A nanobody against the Thermodesulfobium ribonuclease P protein component

The starting design was a 114-residue nanobody (VHH), modelled against a mostly helical face of the ribonuclease P protein component from Thermodesulfobium. Every structure here was computed, and every verdict on binding came from calculated interface scores, with no experiment behind it.

Target sequence: MIHKSALISNSKEILRVFNSKKREGHYVNIFYRPSLYSRVCVIVSKKVSKSSVKRNYMKRFIKSFFIMDFLYNTDRRNFFDIIILVKKPFCKTNKGEVYQELKRLCKDL

Starting nanobody: DVQLQESGGGLVQAGGSLRLSCAASGSFLDALQTGWWRQAPGKEREFVARIITPDLIILADSVKGRFTISIDSAENTLALQMNRLKPEDTAVYYCFAFDDDLYWGQGTQVTVSS

Structure prediction before any mutation:
Amino acid sequence: MIHKSALISNSKEILRVFNSKKREGHYVNIFYRPSLYSRVCVIVSKKVSKSSVKRNYMKRFIKSFFIMDFLYNTDRRNFFDIIILVKKPFCKTNKGEVYQELKRLCKDL
Amino acid sequence: DVQLQESGGGLVQAGGSLRLSCAASGSFLDALQTGWWRQAPGKEREFVARIITPDLIILADSVKGRFTISIDSAENTLALQMNRLKPEDTAVYYCFAFDDDLYWGQGTQVTVSS
């Protein structure tokens, strides 16, 4: 389980990140703001998928990216509050494309 | 809950090879990510190799060209082939799978003598 201290849970903090820097992709947009340690909020709206099972899959995959590529990345020197907003549905067969997009959007962070 | 068990560690001379294997109670192909990390004494844990999809594999720079990771879907095992081993590869090696959470095994010791 991802530690609760690595989740952005306060609505005021989420809004601050939404109003900060943005990078756009095909499947996701990211919003980010410098912080003392990295935290994540993953958003998958019902407009993307009406199935809660599918939304949860997408959230879990993106959290796995954050955990492995931000939290456990020992090369990281800058930390961010990050919102990852899913715009288009994805599943097991095309999650590789989403992973590569996330890597590209987070380049130089 | 996913249970993982590593095997194949041991003592090997520099330049030699070892093949690590990992068995799991859950499917490696259905995992969100799976792979190997290692921890040498007094050092932080580092990732060695990860599989995102069968066609998207990430290797640490320090092992590129020497290590190969693969899934045997029929046996549901994860393998790490380690060639041209160096003393700095000495560590406890852990397999992991990210399913609903991150799970890892108890580790297998790899010792590379000069």

Residues are numbered sequentially along each chain, not by an antibody scheme. In the binder's CDR1, L32 lay against target Y57, R60, F61 and S64, while Q33 hydrogen-bonded to target S64 and D30 formed a salt bridge with target K92. In CDR2, R50 paired with target D69, and I52, L56 and I58 gathered around target Y99. Binder A31, L32 and I52 made backbone hydrogen bonds to target K95. Binder F47, F96, F98 and L102 surrounded target M68, and binder D101 reached the target's first residue, M1. Each mutant was made from and compared with the best design so far, called the template.

1. L32R+T53R+F96T+D101E scored far below the starting design. No reliable pose emerged, so its contacts were unknown. In the template, binder L32 had sat beside target R60 and F61, T53 on target K95, F96 on target M68 and D101 on target M1. Two arginines near basic target residues may have been repelled, and threonine offers a methionine less surface than phenylalanine does, but no single mutation could be blamed.

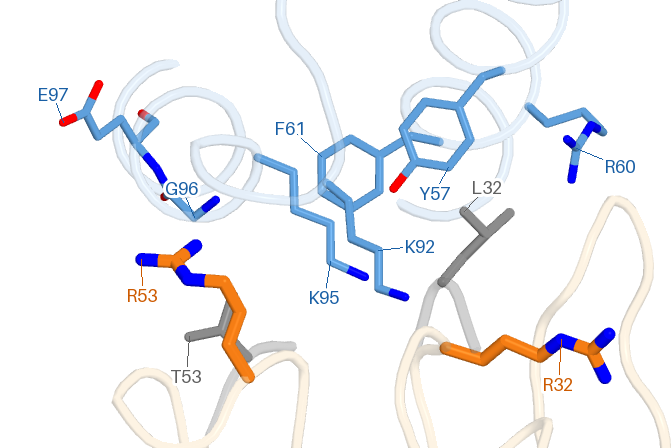
L32R and T53R laid onto the template's pose near target Y57, R60, F61 and K95, with old side chains gray, new ones orange and target residues blue. Throughout, dashed lines are the polar contacts of just the one model drawn; only those that persist from model to model count as bonds in the text.

2. L102F, in CDR3, was a poorer predicted binder than the template. The leucine had touched target M68 and Y72, and the ring kept both and added I67. Elsewhere, binder D99 gained a salt bridge with target R60, but binder A31 and L32 lost their backbone bonds to target K95, and binder F47 left target M68. The larger side chain may have shifted the fit at a net cost.

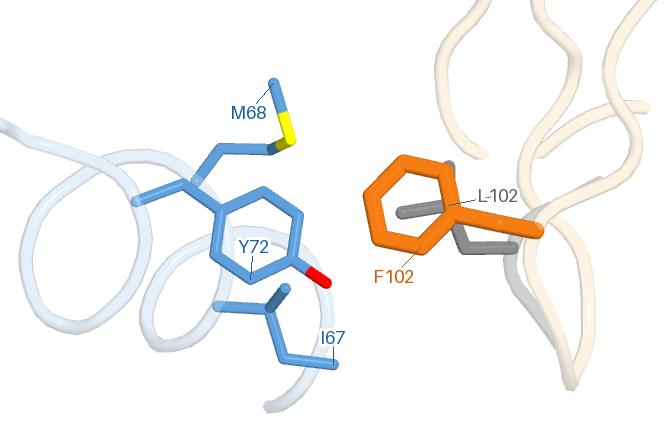
L102F beside target I67, M68 and Y72.

3. With D30L in CDR1, predicted affinity was lower. The aspartate's salt bridge with target K92 gave way to a leucine that only grazed it. Three backbone hydrogen bonds to target K95 also disappeared, and binder R50 came near the like charge of target K103. An acidic side chain probably suited this lysine-rich edge better than a hydrocarbon.

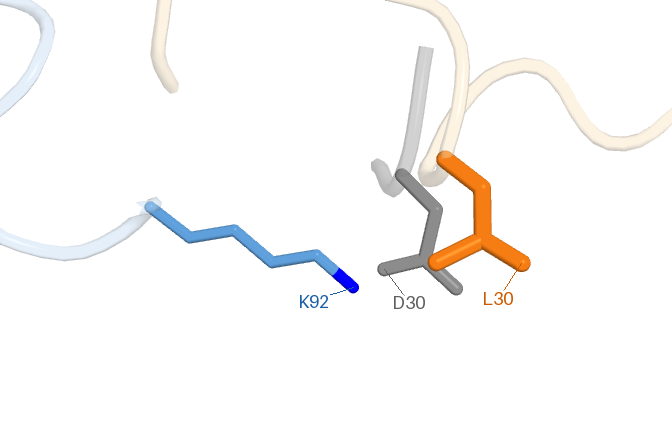
D30L beside target K92.

4. F98Y, in CDR3, scored level with the template and was not kept. Either ring rested on target S64, I67 and M68, and the added hydroxyl found no hydrogen bond to the target. Binder Q33 gained a bond to target Y99, perhaps offsetting the loss of CDR1's salt bridge with target K92 and backbone bonds to target K95.

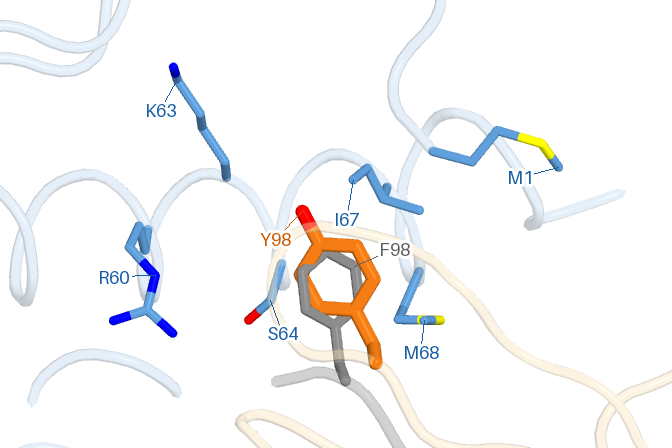
F98Y among target residues including S64, I67 and M68.

5. R50Y, in CDR2, was expected to be a much weaker binder, and it could not be placed on the target with confidence. The arginine had lain against target M68, hydrogen-bonded to target Y99 and formed a salt bridge with target D69. Tyrosine can pack and donate a hydrogen bond, but it has no positive charge to offer the aspartate, a likely reason for the drop.

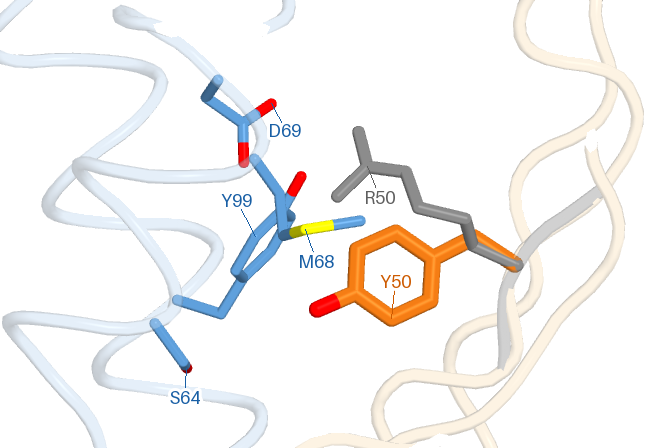
R50Y laid onto the template's pose, with target S64, M68, D69 and Y99.

6. T53P, in CDR2, was superior by the score and became the template. Threonine had rested against target K95, whereas proline made a backbone hydrogen bond to it. Binder I52 now also leaned on K95, although binder A31 and L32 lost their bonds to that lysine. In the binder's framework, W37 replaced F47 against target M68. Proline restricts the backbone and may have held the loop in a shape suited to this helix.

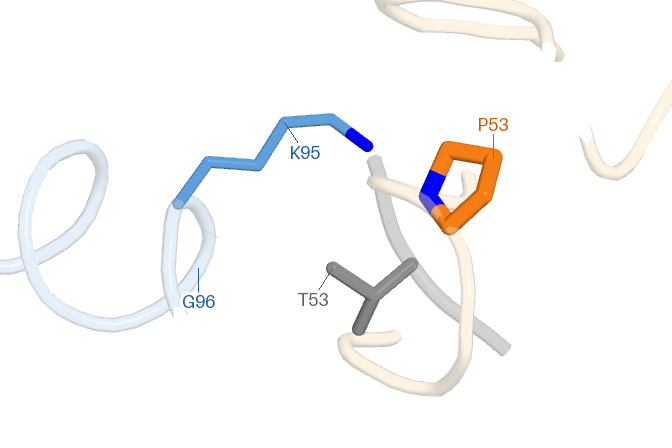
T53P beside target K95 and G96.

7. L32V+P53V+P54S+I58L was far inferior by the score, and gave no trustworthy pose. The mutations shortened the binder side chain that had met target Y57, R60, F61 and S64, and changed the branching of another on target Y99. They also removed two adjacent prolines, one bonded to target K95 and one only brushing target K92 and T93. Lost packing and a looser CDR2 were both plausible causes, but could not be separated.

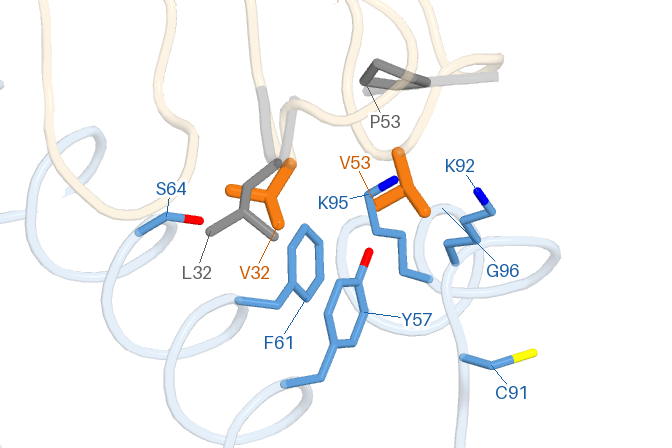
L32V and P53V laid onto the template's pose, near target Y57, F61, S64, K92 and K95.

8. L102F, now on the template carrying T53P, scored below it. As before, the ring added target I67 to the leucine's contacts with M68 and Y72. Meanwhile binder F98 lost target M68, binder L32 lost target S64 and binder E44 lost target T74. The extra reach seemed to come at the expense of packing elsewhere.

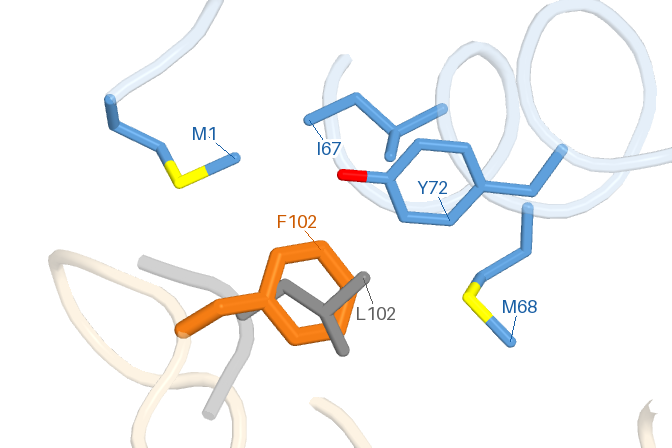
L102F with target M1, I67, M68 and Y72.

9. A31M+L32F+F98L+D101S was a better predicted binder, and all four mutations were carried forward. In CDR1, M31 scarcely reached target K95, like the alanine before it, while F32 brought an aromatic ring to the leucine's site on target Y57, R60, F61 and S64. In CDR3, L98 kept the contacts with target S64, I67 and M68, and S101 kept the hydrogen bond to the backbone of target M1 without the aspartate's packing. Binder Q33 gained a bond to target Y99, and binder L102 came off target M68. A ring beside two target aromatics may have helped, but no mutant tested it alone.

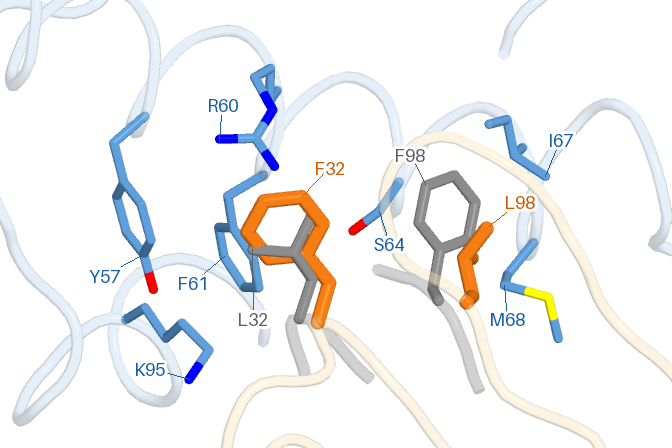
L32F and F98L with target Y57, R60, F61, S64, I67 and M68.

10. Predicted affinity was much lower with M31E, for which no dependable pose was found. The CDR1 methionine had made only glancing contact with target K95, and a glutamate might have seemed a good partner for that lysine. The contacts did not explain this result.

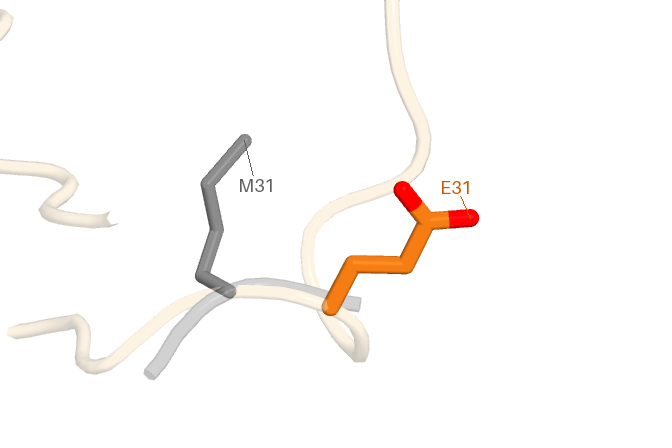
M31E laid onto the template's pose, with no target residue near enough to be drawn.

11. I52D, in CDR2, scored far below the template and left the pose uncertain. The isoleucine had nestled against target F61, K95 and Y99. Placing a short, charged side chain by two aromatic rings probably sacrificed hydrophobic contact and stripped water from the carboxylate, costs that the nearby lysine seemingly could not repay.

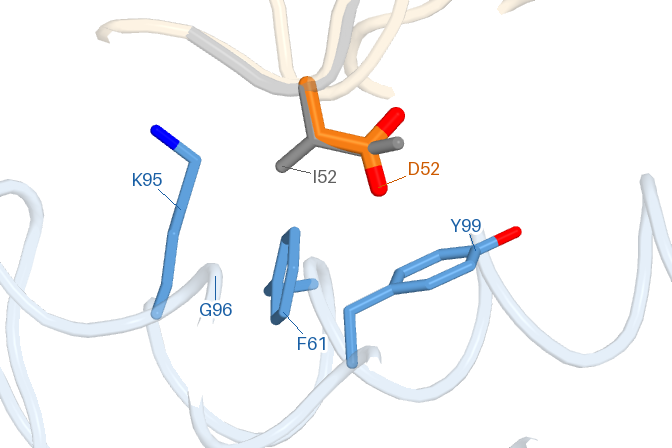
I52D laid onto the template's pose, with target F61, K95, G96 and Y99.

12. L102F, tried on the template from mutant 9, left predicted affinity about unchanged and was not adopted. Here the leucine touched only target Y72, and the ring added target I67 and M68. Binder W37 and L98 both lost M68, however, suggesting that phenylalanine again took over contact from its neighbours.

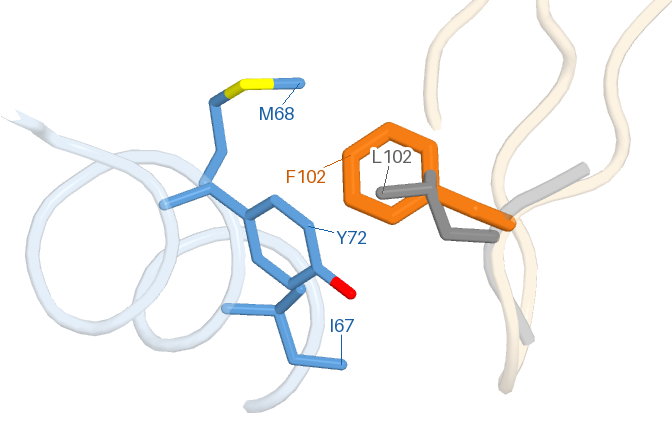
L102F against target I67, M68 and Y72.

13. L102M was expected to be a stronger binder and became the new template. Methionine lay against target Y72 just as leucine had, and binder W104, in the framework, joined it there with no contact lost. A flexible, unbranched side chain may have left room for its neighbours, whereas every phenylalanine mutant at this position had cost another binder residue its contact with target M68.

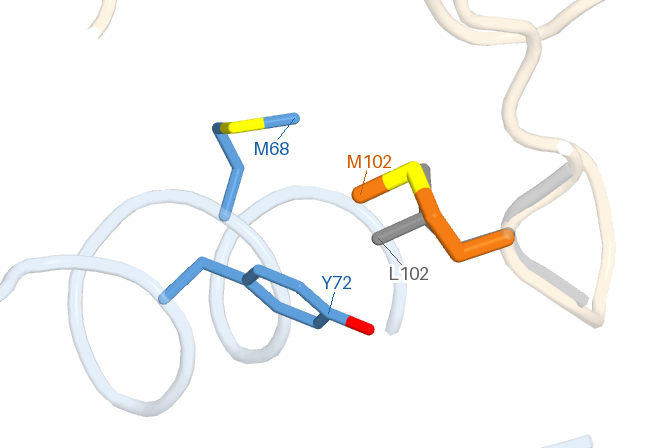
L102M beside target M68 and Y72.

14. R50K was about equal by the score, so the arginine stayed. Lysine preserved the salt bridge with target D69 and the hydrogen bond to target Y99. It leaned on Y99 in place of target M68 and avoided the arginine's closeness to target K103, while binder I58 lost contact with K103. Set beside R50Y, this suggested that a positive charge on a long side chain mattered more than its exact form.

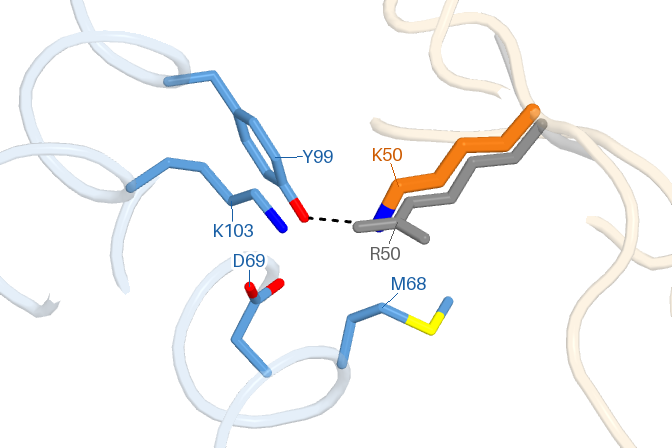
R50K with target M68, D69, Y99 and K103.

15. P53F made a much poorer predicted binder. The backbone bond to target K95 survived, and the new ring settled against target K92, which lost its salt bridge with binder D30. That bridge had also vanished in F98Y without a penalty, so its loss was unlikely to be the whole cause. Added bulk and the loss of proline's constraint on CDR2 may have contributed.

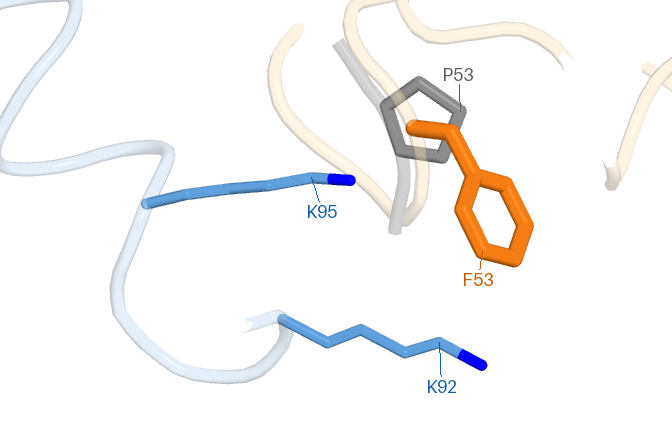
P53F beside target K92 and K95.

16. S101R, in CDR3, scored on a par with the template and was not retained. The serine had hydrogen-bonded to the backbone of target M1, which the arginine hardly reached. Nothing else changed at the interface, so this bond to the end of the target chain appeared to count for little.

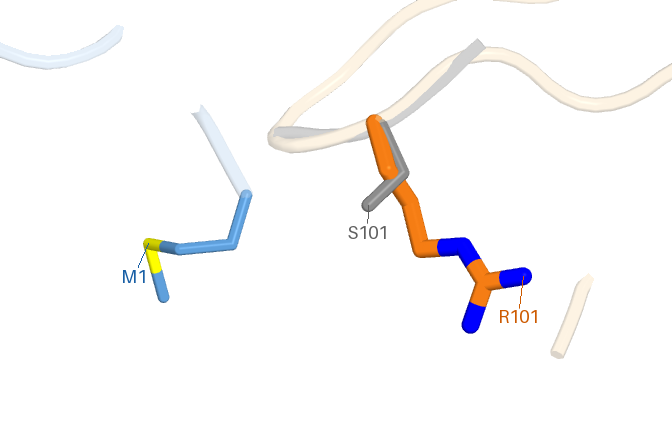
S101R beside target M1.

17. R50F was far inferior by the score, with no credible pose. Phenylalanine could supply neither the arginine's salt bridge with target D69 nor its hydrogen bond to target Y99. Both aromatic replacements had now fared badly where lysine was tolerated, pointing to a need for charge, though the shape of a ring may also have fitted poorly.

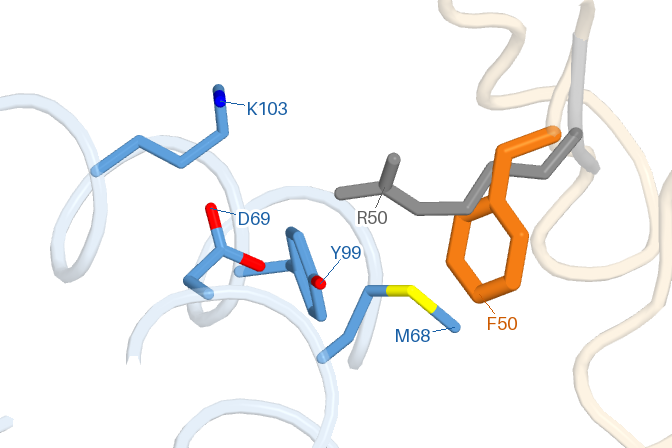
R50F laid onto the template's pose, with target M68, D69, Y99 and K103.

The best design overall was mutant 13, which carried A31M+L32F+T53P+F98L+D101S+L102M. It scored far above the starting design, and its interface was predicted with confidence.

Final nanobody: DVQLQESGGGLVQAGGSLRLSCAASGSFLDMFQTGWWRQAPGKEREFVARIIPPDLIILADSVKGRFTISIDSAENTLALQMNRLKPEDTAVYYCFALDDSMYWGQGTQVTVSS

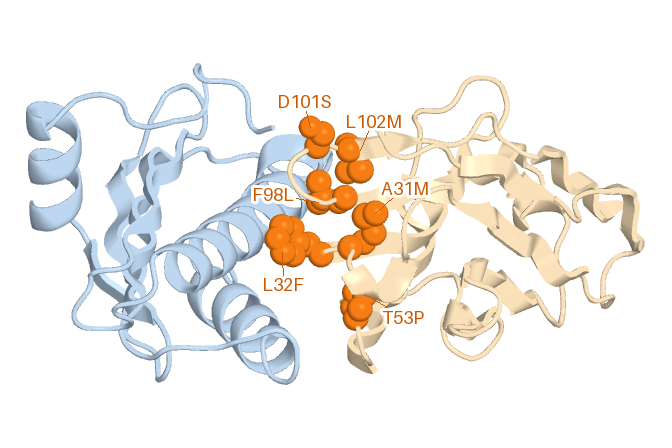
The whole final complex, with the target pale blue, the binder pale orange and side chains that differ from the start as orange spheres.

For this target, the predictions favored hydrophobic cover over its F61, M68, Y72 and Y99, together with a positive partner for its D69. That meant arginine or lysine at binder position 50 and a nonpolar side chain such as isoleucine at 52, with binder Q33, L56 and I58 completing the contacts around target Y99. The two gains traced to single mutations were proline at binder position 53, beside target K95, and methionine at 102, which shared target Y72 with binder W37 and W104. Aspartate was preferred to leucine at binder position 30, facing target K92. Binder F32 and L98 sat on the helix running from target Y57 to M68, though they were favored only as part of a group. Tyrosine was tolerated at binder position 98, as was arginine at 101.

On the binder, the predictions argued against aromatic rings at 50, phenylalanine at 53, aspartate at 52 and glutamate at 31. Phenylalanine at 102 touched more of the target each time yet never scored above its template, so an added contact was best judged alongside what the neighbouring residues gave up.